# Fitting a helical minibinder to a NUDIX hydrolase

The starting design is an 89-residue minibinder with three helices, set against a NUDIX hydrolase from Streptomycetaceae. Every structure and outcome here is computed, and none of these binders has been made or measured.

Target sequence: MSAEESAASTNRHVESGTRGVLNVVGVHLYAEDSRGRVLLGLRHPDSLYAPSTHHFLAGHCEQESAVACLVREAREEAGLVIHPDDVEFAHAVHLLDAPGTCPRMQMIFRARRWTGTPEVREPDKCLGWGWWHPHDLPEPTVPYTRTAIDAIQAGRLYSEFGWT

Starting design: MRSRRDRRDRRDRREERARKLRKKMRKILEEAEEMFAELLEILEDEDIRRAVQEAYSLALFYLEFHSDEEAHEKLKAVRAFLKEVLKEQ

Here is the predicted structure of the unmutated complex.
């Protein structure tokens, strides 16, 4: 039995066999323009989360479906109007921020059609919006955002981040 | 129409208020992180431990996804909750 196989089995068994924990659902917009670029925002340098770092347009689900959340957040954060029928699931990242925190199910949805152009509607969170080729992302970009974009480009539906 | 100087002055005041708010939030977050770490080490009741983990995680989530004002209110509420749990230990 390889060390890799043994370690992976032990970790999965412990987590799946103990008890259920709540996962927070986060939604993320993979807005793709006609050139195949993805929309990323630059977080404010004074932010307590990922300061001066590029990230998806994103939010967490309230008492609403994931697609409803995404459509709402796109309008609120950037003034983008996206019809729910133009939203498709692209990827999920199962994320652990730190030991002892609740894991997060970070759902990424692709949209290729909307009305409006990205605006900074929450200047305390975001300095601006930019379009980036998926293989030439800005530095820095949030690590799980980079993981998700790479995985989407590779045709994968699922990634894990922060469990090791 | 307001002058370029007046617009710059209003932006400067807004930025200063935002920096002050974030300084307060950072202090609350540091206090919450310390209490969270202590509670994870001493709590034996699994239901209370889960509630503590969920509360602290929610505060972190607000820092990523919500406005500074919303995150500040959530951080204060979470700090208060962690203090009460710690007091009962």
């Amino acid at each position: 039995m390889s060390a890799e196989e043994s370690a992976a089995s032990t970790n999965r068994h412990v987590e799946s066999g103990t008890r259920g924990v709540l996962n927070v659902v986060g939604v993320h917009l993979y807005a793709e323009d006609s050139r195949g670029r993805v929309l990323l925002g630059l977080r404010h340098p004074d932010s307590l989360y990922a300061p001066s770092t590029h990230h998806f347009l994103a939010g967490h689900c309230e008492q609403e479906s994931a697609v409803a959340c995404l459509v709402r957040e796109a309008r609120e954060e950037a003034g983008l109007v996206i019809h729910p029928d133009d939203v498709e699931f692209a990827h999920a990242v199962h994320l652990l921020d730190a030991p002892g925190t609740c894991p997060r199910m970070q759902m990424i949805f692709r949209a290729r059609r909307w009305t409006g152009t990205p605006e900074v509607r929450e200047p305390d969170k975001c300095l601006g919006w930019g379009w980036w080729h998926p293989h030439d992302l800005p530095e820095p970009t949030v690590p799980y955002t980079r993981t998700a974009i790479d995985a989407i480009q590779a045709g994968r539906l699922y990634s894990e981040f922060g469990w090791t | 129409m307001r002058s370029r100087r007046d617009r710059r002055d209003r932006r400067d005041r807004r930025e200063e208020r935002a920096r002050k708010l974030r300084k307060k939030m950072r202090k609350i977050l540091e206090e919450a992180e310390e209490m969270f770490a202590e509670l994870l080490e001493i709590l034996e009741d699994e239901d209370i431990r889960r509630a503590v983990q969920e509360a602290y995680s929610l505060a972190l989530f607000y820092l990523e996804f919500h406005s500074d004002e919303e995150a500040h209110e959530k951080l204060k509420a979470v700090r208060a909750f962690l203090k009460e749990v710690l007091k009962e230990q």

The binder's first helix rests on the target's loops around Leu48 and Gly100. Its second runs past the target's Cys102 and lays Phe61 and Phe65 against strands carrying Val24 and His60, while the binder's Glu64 pairs with the target's Arg104. The third helix begins near the target's Asp124. Each candidate alters the best binder so far, called the working design, and is compared with it.

## 1. Q53N and E54V

What happens when two side chains on the second helix are shortened? The modelled interface deteriorates, and the binder can no longer be placed reliably. Its Gln53 normally hydrogen-bonds to the backbone of the target's Gly100, while Glu54 lies against the target's Leu22 and Cys102. Asparagine and valine may lack the reach, though either could be responsible.

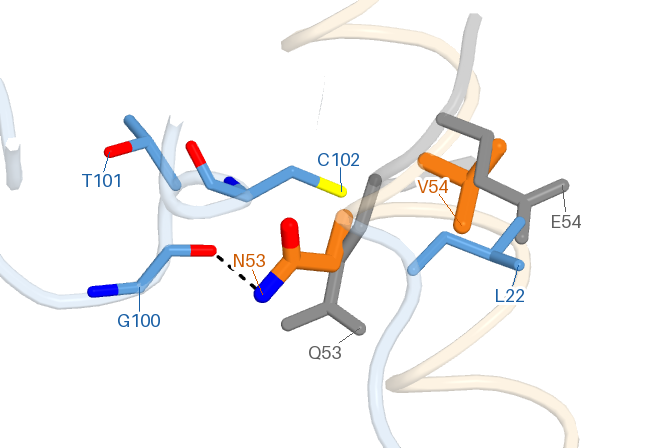
Q53N and E54V near the target's Leu22, Gly100 and Cys102, with old side chains gray, new ones orange and target residues blue. Here and below, any dashes link polar atoms that lie close in one sampled model; a bond that most other predictions lack is treated as absent in the text.

## 2. M25K

Can lysine stand in for methionine on the first helix? M25K makes the modelled interface deteriorate, leaving its position uncertain. The binder's Met25 only grazes the target's Leu48, but a charge may be unwelcome beside that greasy side chain.

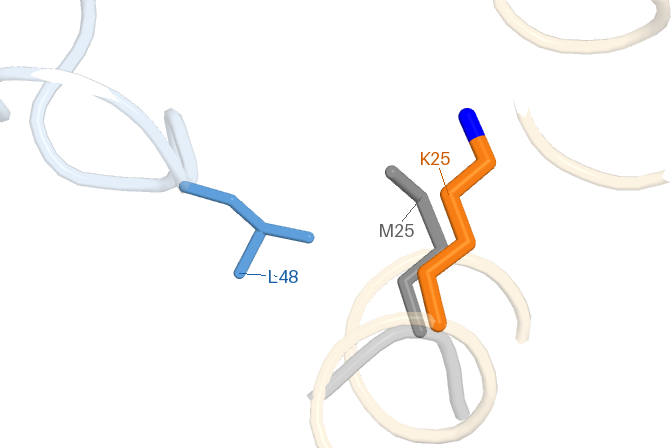
M25K beside the target's Leu48.

## 3. F36Y and E54R

How do an added hydroxyl on the first helix and a reversed charge on the second fare? Together they cause the modelled interface to deteriorate, with no dependable docking. The binder's Phe36 covers the target's Gly100, where a hydroxyl might lack a partner. Position 54 has now changed in two losing pairs, but never alone.

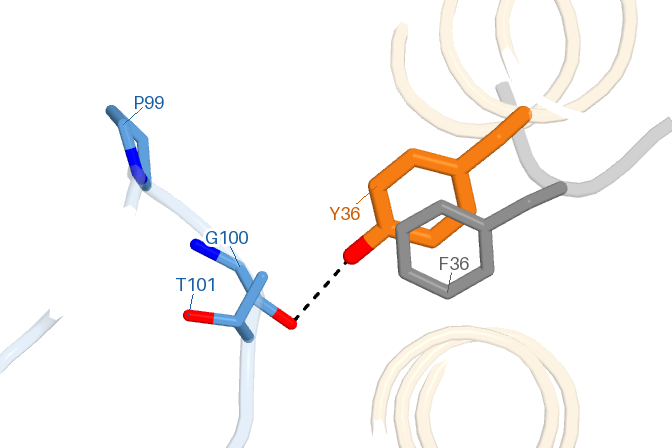
F36Y by the target's Pro99, Gly100 and Thr101.

## 4. A18I and F61V

Suppose a side chain grows on the first helix while one shrinks on the second? The modelled interface improves, and both changes enter the working design. Ile18 reaches the target's Asp124, where alanine had no lasting contact, and the binder's Arg14 gains a salt bridge to the same residue. Val61 keeps phenylalanine's contacts with the target's Val24 and His60 but gives up Arg104. Added packing, relief of crowding, or both could account for the gain.

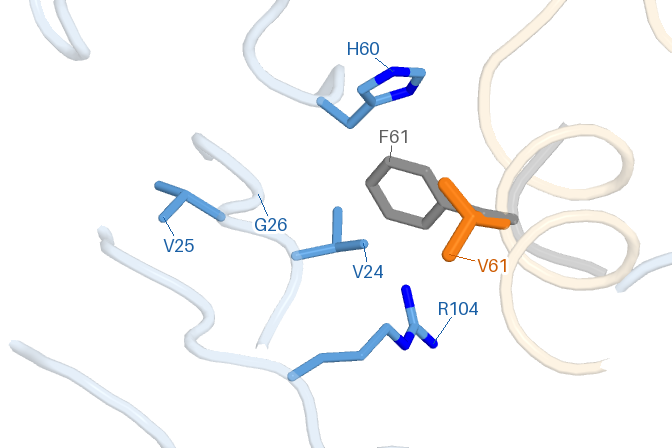
F61V among the target's Val24, His60 and Arg104.

## 5. D68K

Does a positive charge suit the start of the third helix? The modelled interface holds about level, so D68K is not kept. Whereas Asp68 only brushes the target's Asp124, lysine hydrogen-bonds to that residue's backbone and rests on the target's Asp46. However, the binder's Arg14 loses its salt bridge, Arg22 loses its bond to the target's His44, and Ile18 shifts from Asp124 to Asp46. Gains and losses appear to cancel.

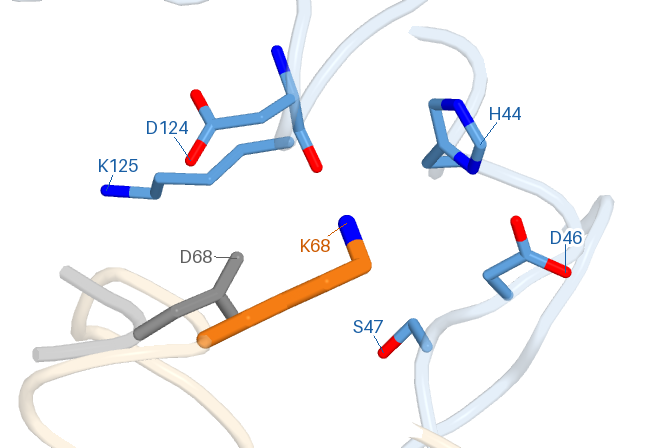
D68K with the target's Asp46, Asp124 and Lys125.

## 6. R26M and Q53H

What about methionine on the first helix with histidine on the second? The modelled interface deteriorates sharply, and no convincing arrangement emerges. The binder's Arg26 only skims the target's Asp46 and Leu48, whereas Gln53 bonds to the backbone of Gly100. A rigid ring may be unable to reproduce that bond, though losing positive charge near Asp46 could also matter.

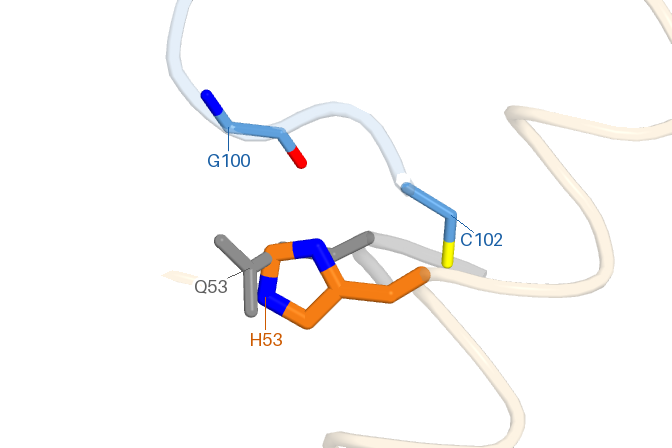
Q53H near the target's Gly100 and Cys102.

## 7. L40W and S57D

Is there room for tryptophan on the first helix and aspartate on the second? This candidate's modelled interface deteriorates badly, with the docking left unresolved. The binder's Leu40 touches the target's Gly100, and Ser57 hydrogen-bonds to the backbone of its Cys102. Tryptophan may crowd this loop, or aspartate may bury a charge where a neutral hydroxyl fits.

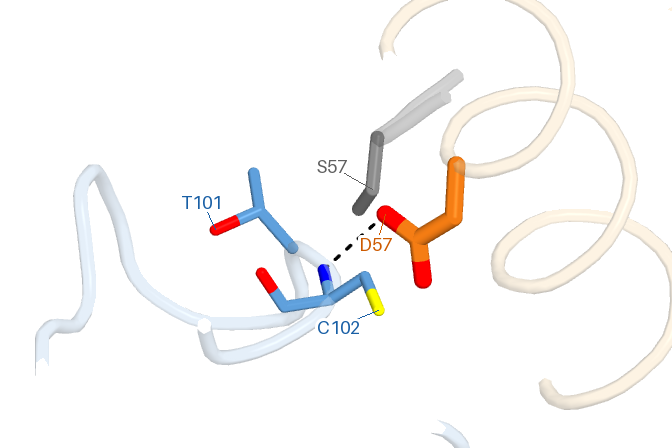
S57D beside the target's Thr101 and Cys102.

## 8. R14I and F36A

What follows when the first helix gives up a charge and a ring? The modelled interface deteriorates severely, and the placement becomes unreliable. Isoleucine cannot form Arg14's salt bridge to the target's Asp124, and alanine offers little of the surface Phe36 lays over the target's Gly100 and Thr101. The two costs cannot be separated.

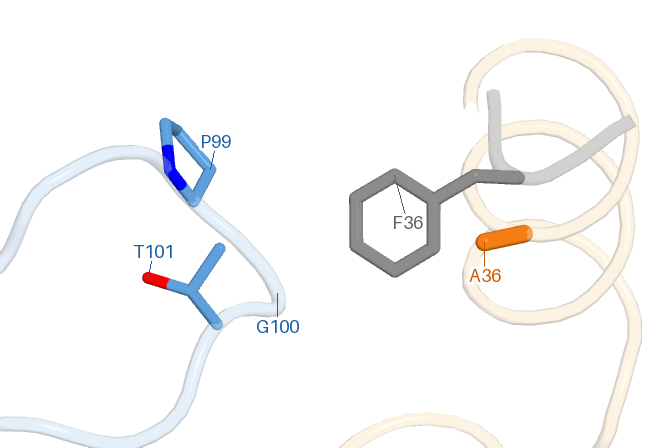
F36A by the target's Pro99, Gly100 and Thr101.

## 9. I18K and L63K

Can the first and second helices each take another lysine? A large deterioration of the modelled interface follows, without a trustworthy position for the binder. Its Ile18 leans on the target's Asp124, and Leu63 on the target's Leu48. Lysine might suit an aspartate, so suspicion falls more on the charge beside Leu48, echoing M25K, though this pair cannot prove it.

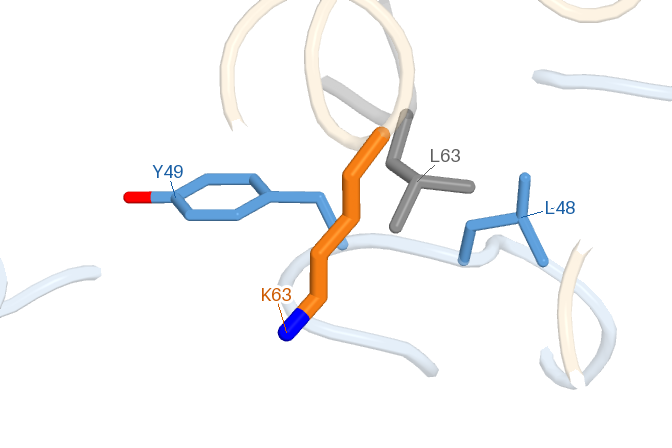
L63K near the target's Leu48 and Tyr49.

## 10. F65L

Will leucine do in place of the ring at the end of the second helix? The modelled interface deteriorates. Leu65 touches the same target residues as Phe65, namely Ala58, Gly59 and His60, so the contacts alone do not explain it. A broad, flat ring probably covers this strand better, since glycine leaves its backbone exposed.

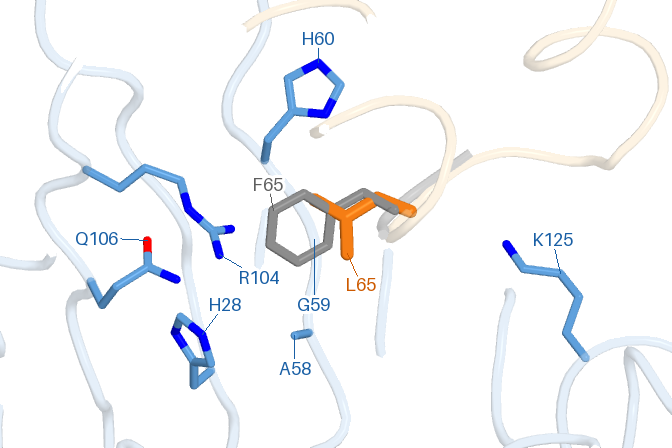
F65L against the target's Ala58, Gly59 and His60.

## 11. F65W and H66R

How does a bigger ring there fare, with arginine in the following loop? The modelled interface deteriorates steeply, and the model finds no secure fit. Tryptophan may overfill Phe65's place on the target's strand. Arginine, meanwhile, replaces the binder's His66, which packs against and hydrogen-bonds to the target's His60. Either change could do the damage.

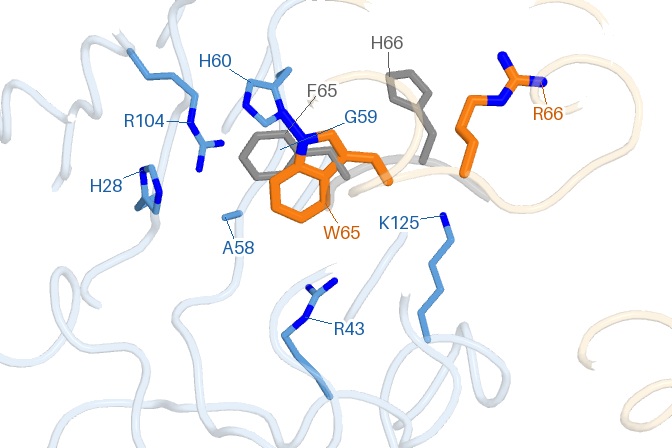
F65W and H66R near the target's Gly59, His60 and Lys125.

## 12. S57T

Does one extra methyl group on the second helix matter? With S57T the modelled interface improves, and the working design adopts it. Like serine, threonine rests on the target's Cys102 and bonds to its backbone. The backbone of the binder's Glu64 also regains a hydrogen bond to the target's Arg43. The methyl plausibly tightens the fit while preserving the hydroxyl.

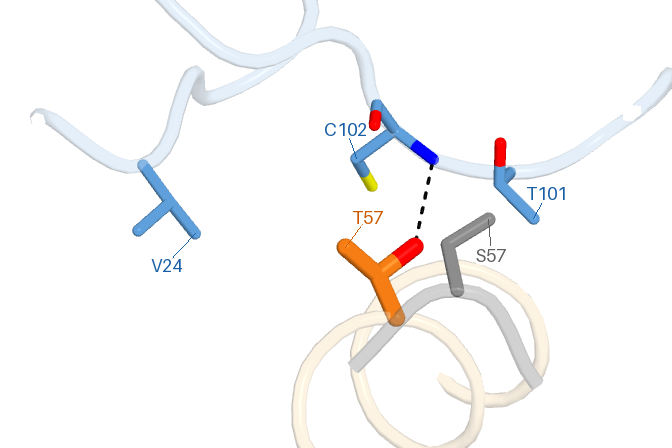
S57T with the target's Val24, Thr101 and Cys102.

## 13. D47E and H66T

What if an acid on the second helix is lengthened and the loop histidine becomes threonine? Here the modelled interface deteriorates greatly, and the binder's location is in doubt. Its Asp47 has no persistent contact with the target, which points toward the loss of His66 and its pairing with the target's His60. An indirect effect of D47E remains possible.

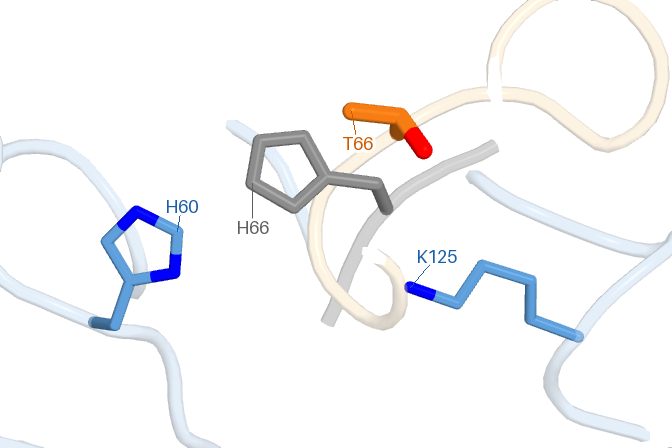
H66T laid onto the earlier design's pose, near the target's His60 and Lys125.

## 14. R14E and E64L

Can the binder reverse a charge on the first helix and remove one on the second? The modelled interface deteriorates heavily, with no credible docking. Glu14 would face the target's Asp124 with like charge. Leucine cannot replace Glu64's salt bridge to the target's Arg104 or its hydrogen bond to Tyr144. Both are plausible causes.

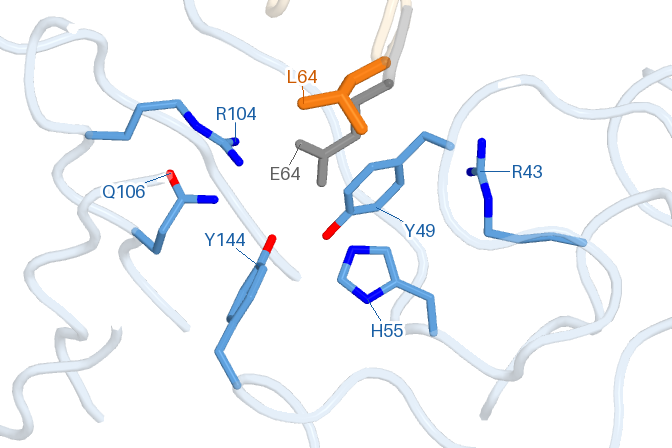
E64L among the target's Tyr49, Arg104 and Tyr144.

## 15. R22I

Could isoleucine replace this arginine on the first helix? R22I alone makes the modelled interface deteriorate drastically, and no firm placement survives. The binder's Arg22 lies along the target's Asp46 and Leu48, hydrogen-bonding to His44 and the backbone of Asp124. It seems to tie two target loops together, which a short, nonpolar side chain cannot do.

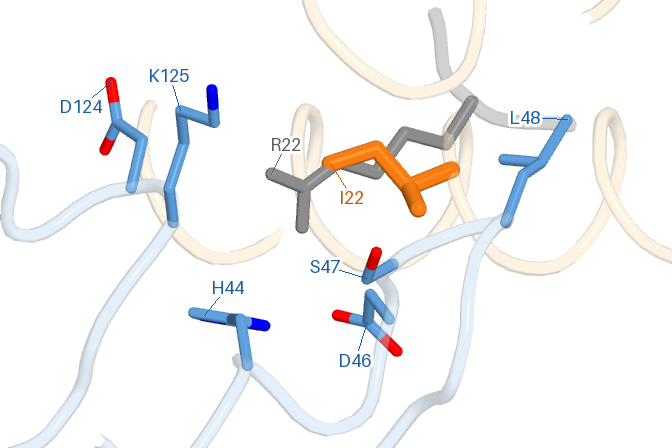
R22I laid onto the earlier design's pose, near the target's His44, Asp46, Leu48 and Asp124.

## 16. R50I

And the same substitution on the second helix? The modelled interface is essentially unchanged, and the working design keeps Arg50. Arginine's hydrogen bond to the backbone of the target's Gly20 gives way to isoleucine packing on Val21, while the binder's Glu54 gains a bond to the backbone of the target's Leu22. The exchange looks even.

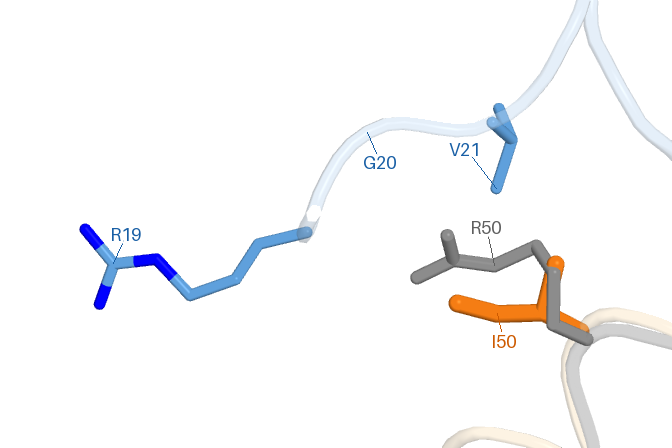
R50I beside the target's Gly20 and Val21.

## 17. L58M and D68A

What do methionine on the second helix and alanine on the third bring? The modelled interface improves greatly, and both changes are kept. Neither old residue has a consistent target contact. Now Met58 lightly touches the target's Val24 and His60, and Ala68 settles on its Asp46. The binder's Ile18 moves from Asp124 to the target's Pro45 and Asp46, Arg22 trades its His44 bond for the backbone of Pro45, and Arg14's salt bridge disappears.

Removing an acid near two target aspartates may help. Yet D68K does that too, with a similar rearrangement and no net gain, so alanine's small size or Met58 may supply the difference.

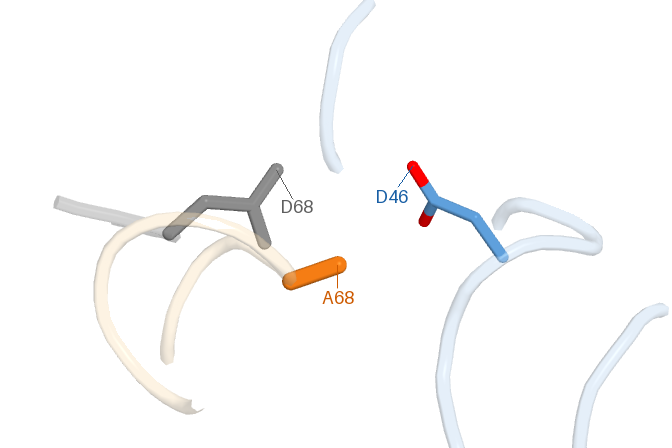
D68A beside the target's Asp46.

## What this target wants

The best design overall carries A18I, S57T, L58M, F61V and D68A. Its interface is confidently modelled and predicted to be far better than the starting one.

Final design: MRSRRDRRDRRDRREERIRKLRKKMRKILEEAEEMFAELLEILEDEDIRRAVQEAYTMALVYLEFHSAEEAHEKLKAVRAFLKEVLKEQ

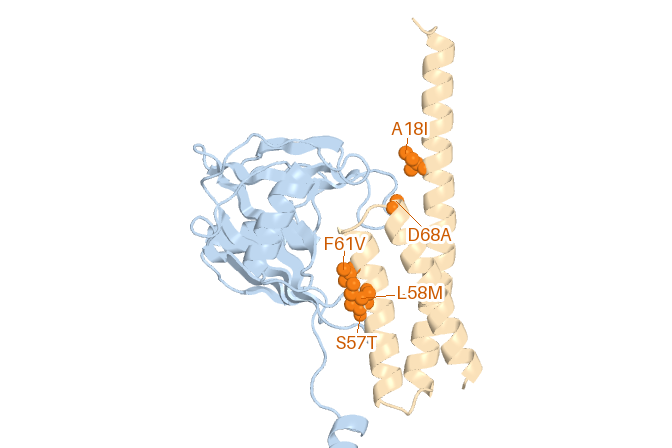
The whole final complex, with the target pale blue, the binder pale orange and side chains that differ from the start as orange spheres.

The clearest preferences come from single changes. The predictions favor a long, hydrogen-bonding arginine at binder position 22, against the target's Asp46 loop, and methionine over lysine at 25, beside its Leu48. They favor threonine at 57, bonded to the backbone of the target's Cys102, and phenylalanine over leucine at 65, on its Ala58 to His60 strand. Position 50 accepts either arginine or isoleucine.

Paired changes give less certain support for keeping the binder's Phe36, Leu40 and Gln53 on the target's Gly100 loop, Leu63 on Leu48, Glu64 with Arg104 and Tyr144, and His66 with His60. The binder's Ile18 with Val61, and Met58 with Ala68, are favored as pairs.

The predictions argue against placing lysine beside the target's Leu48, stripping the polar groups from the binder's anchors, and probably forcing tryptophan into close-fitting spots. They lean toward modest nonpolar adjustments that leave those anchors in place.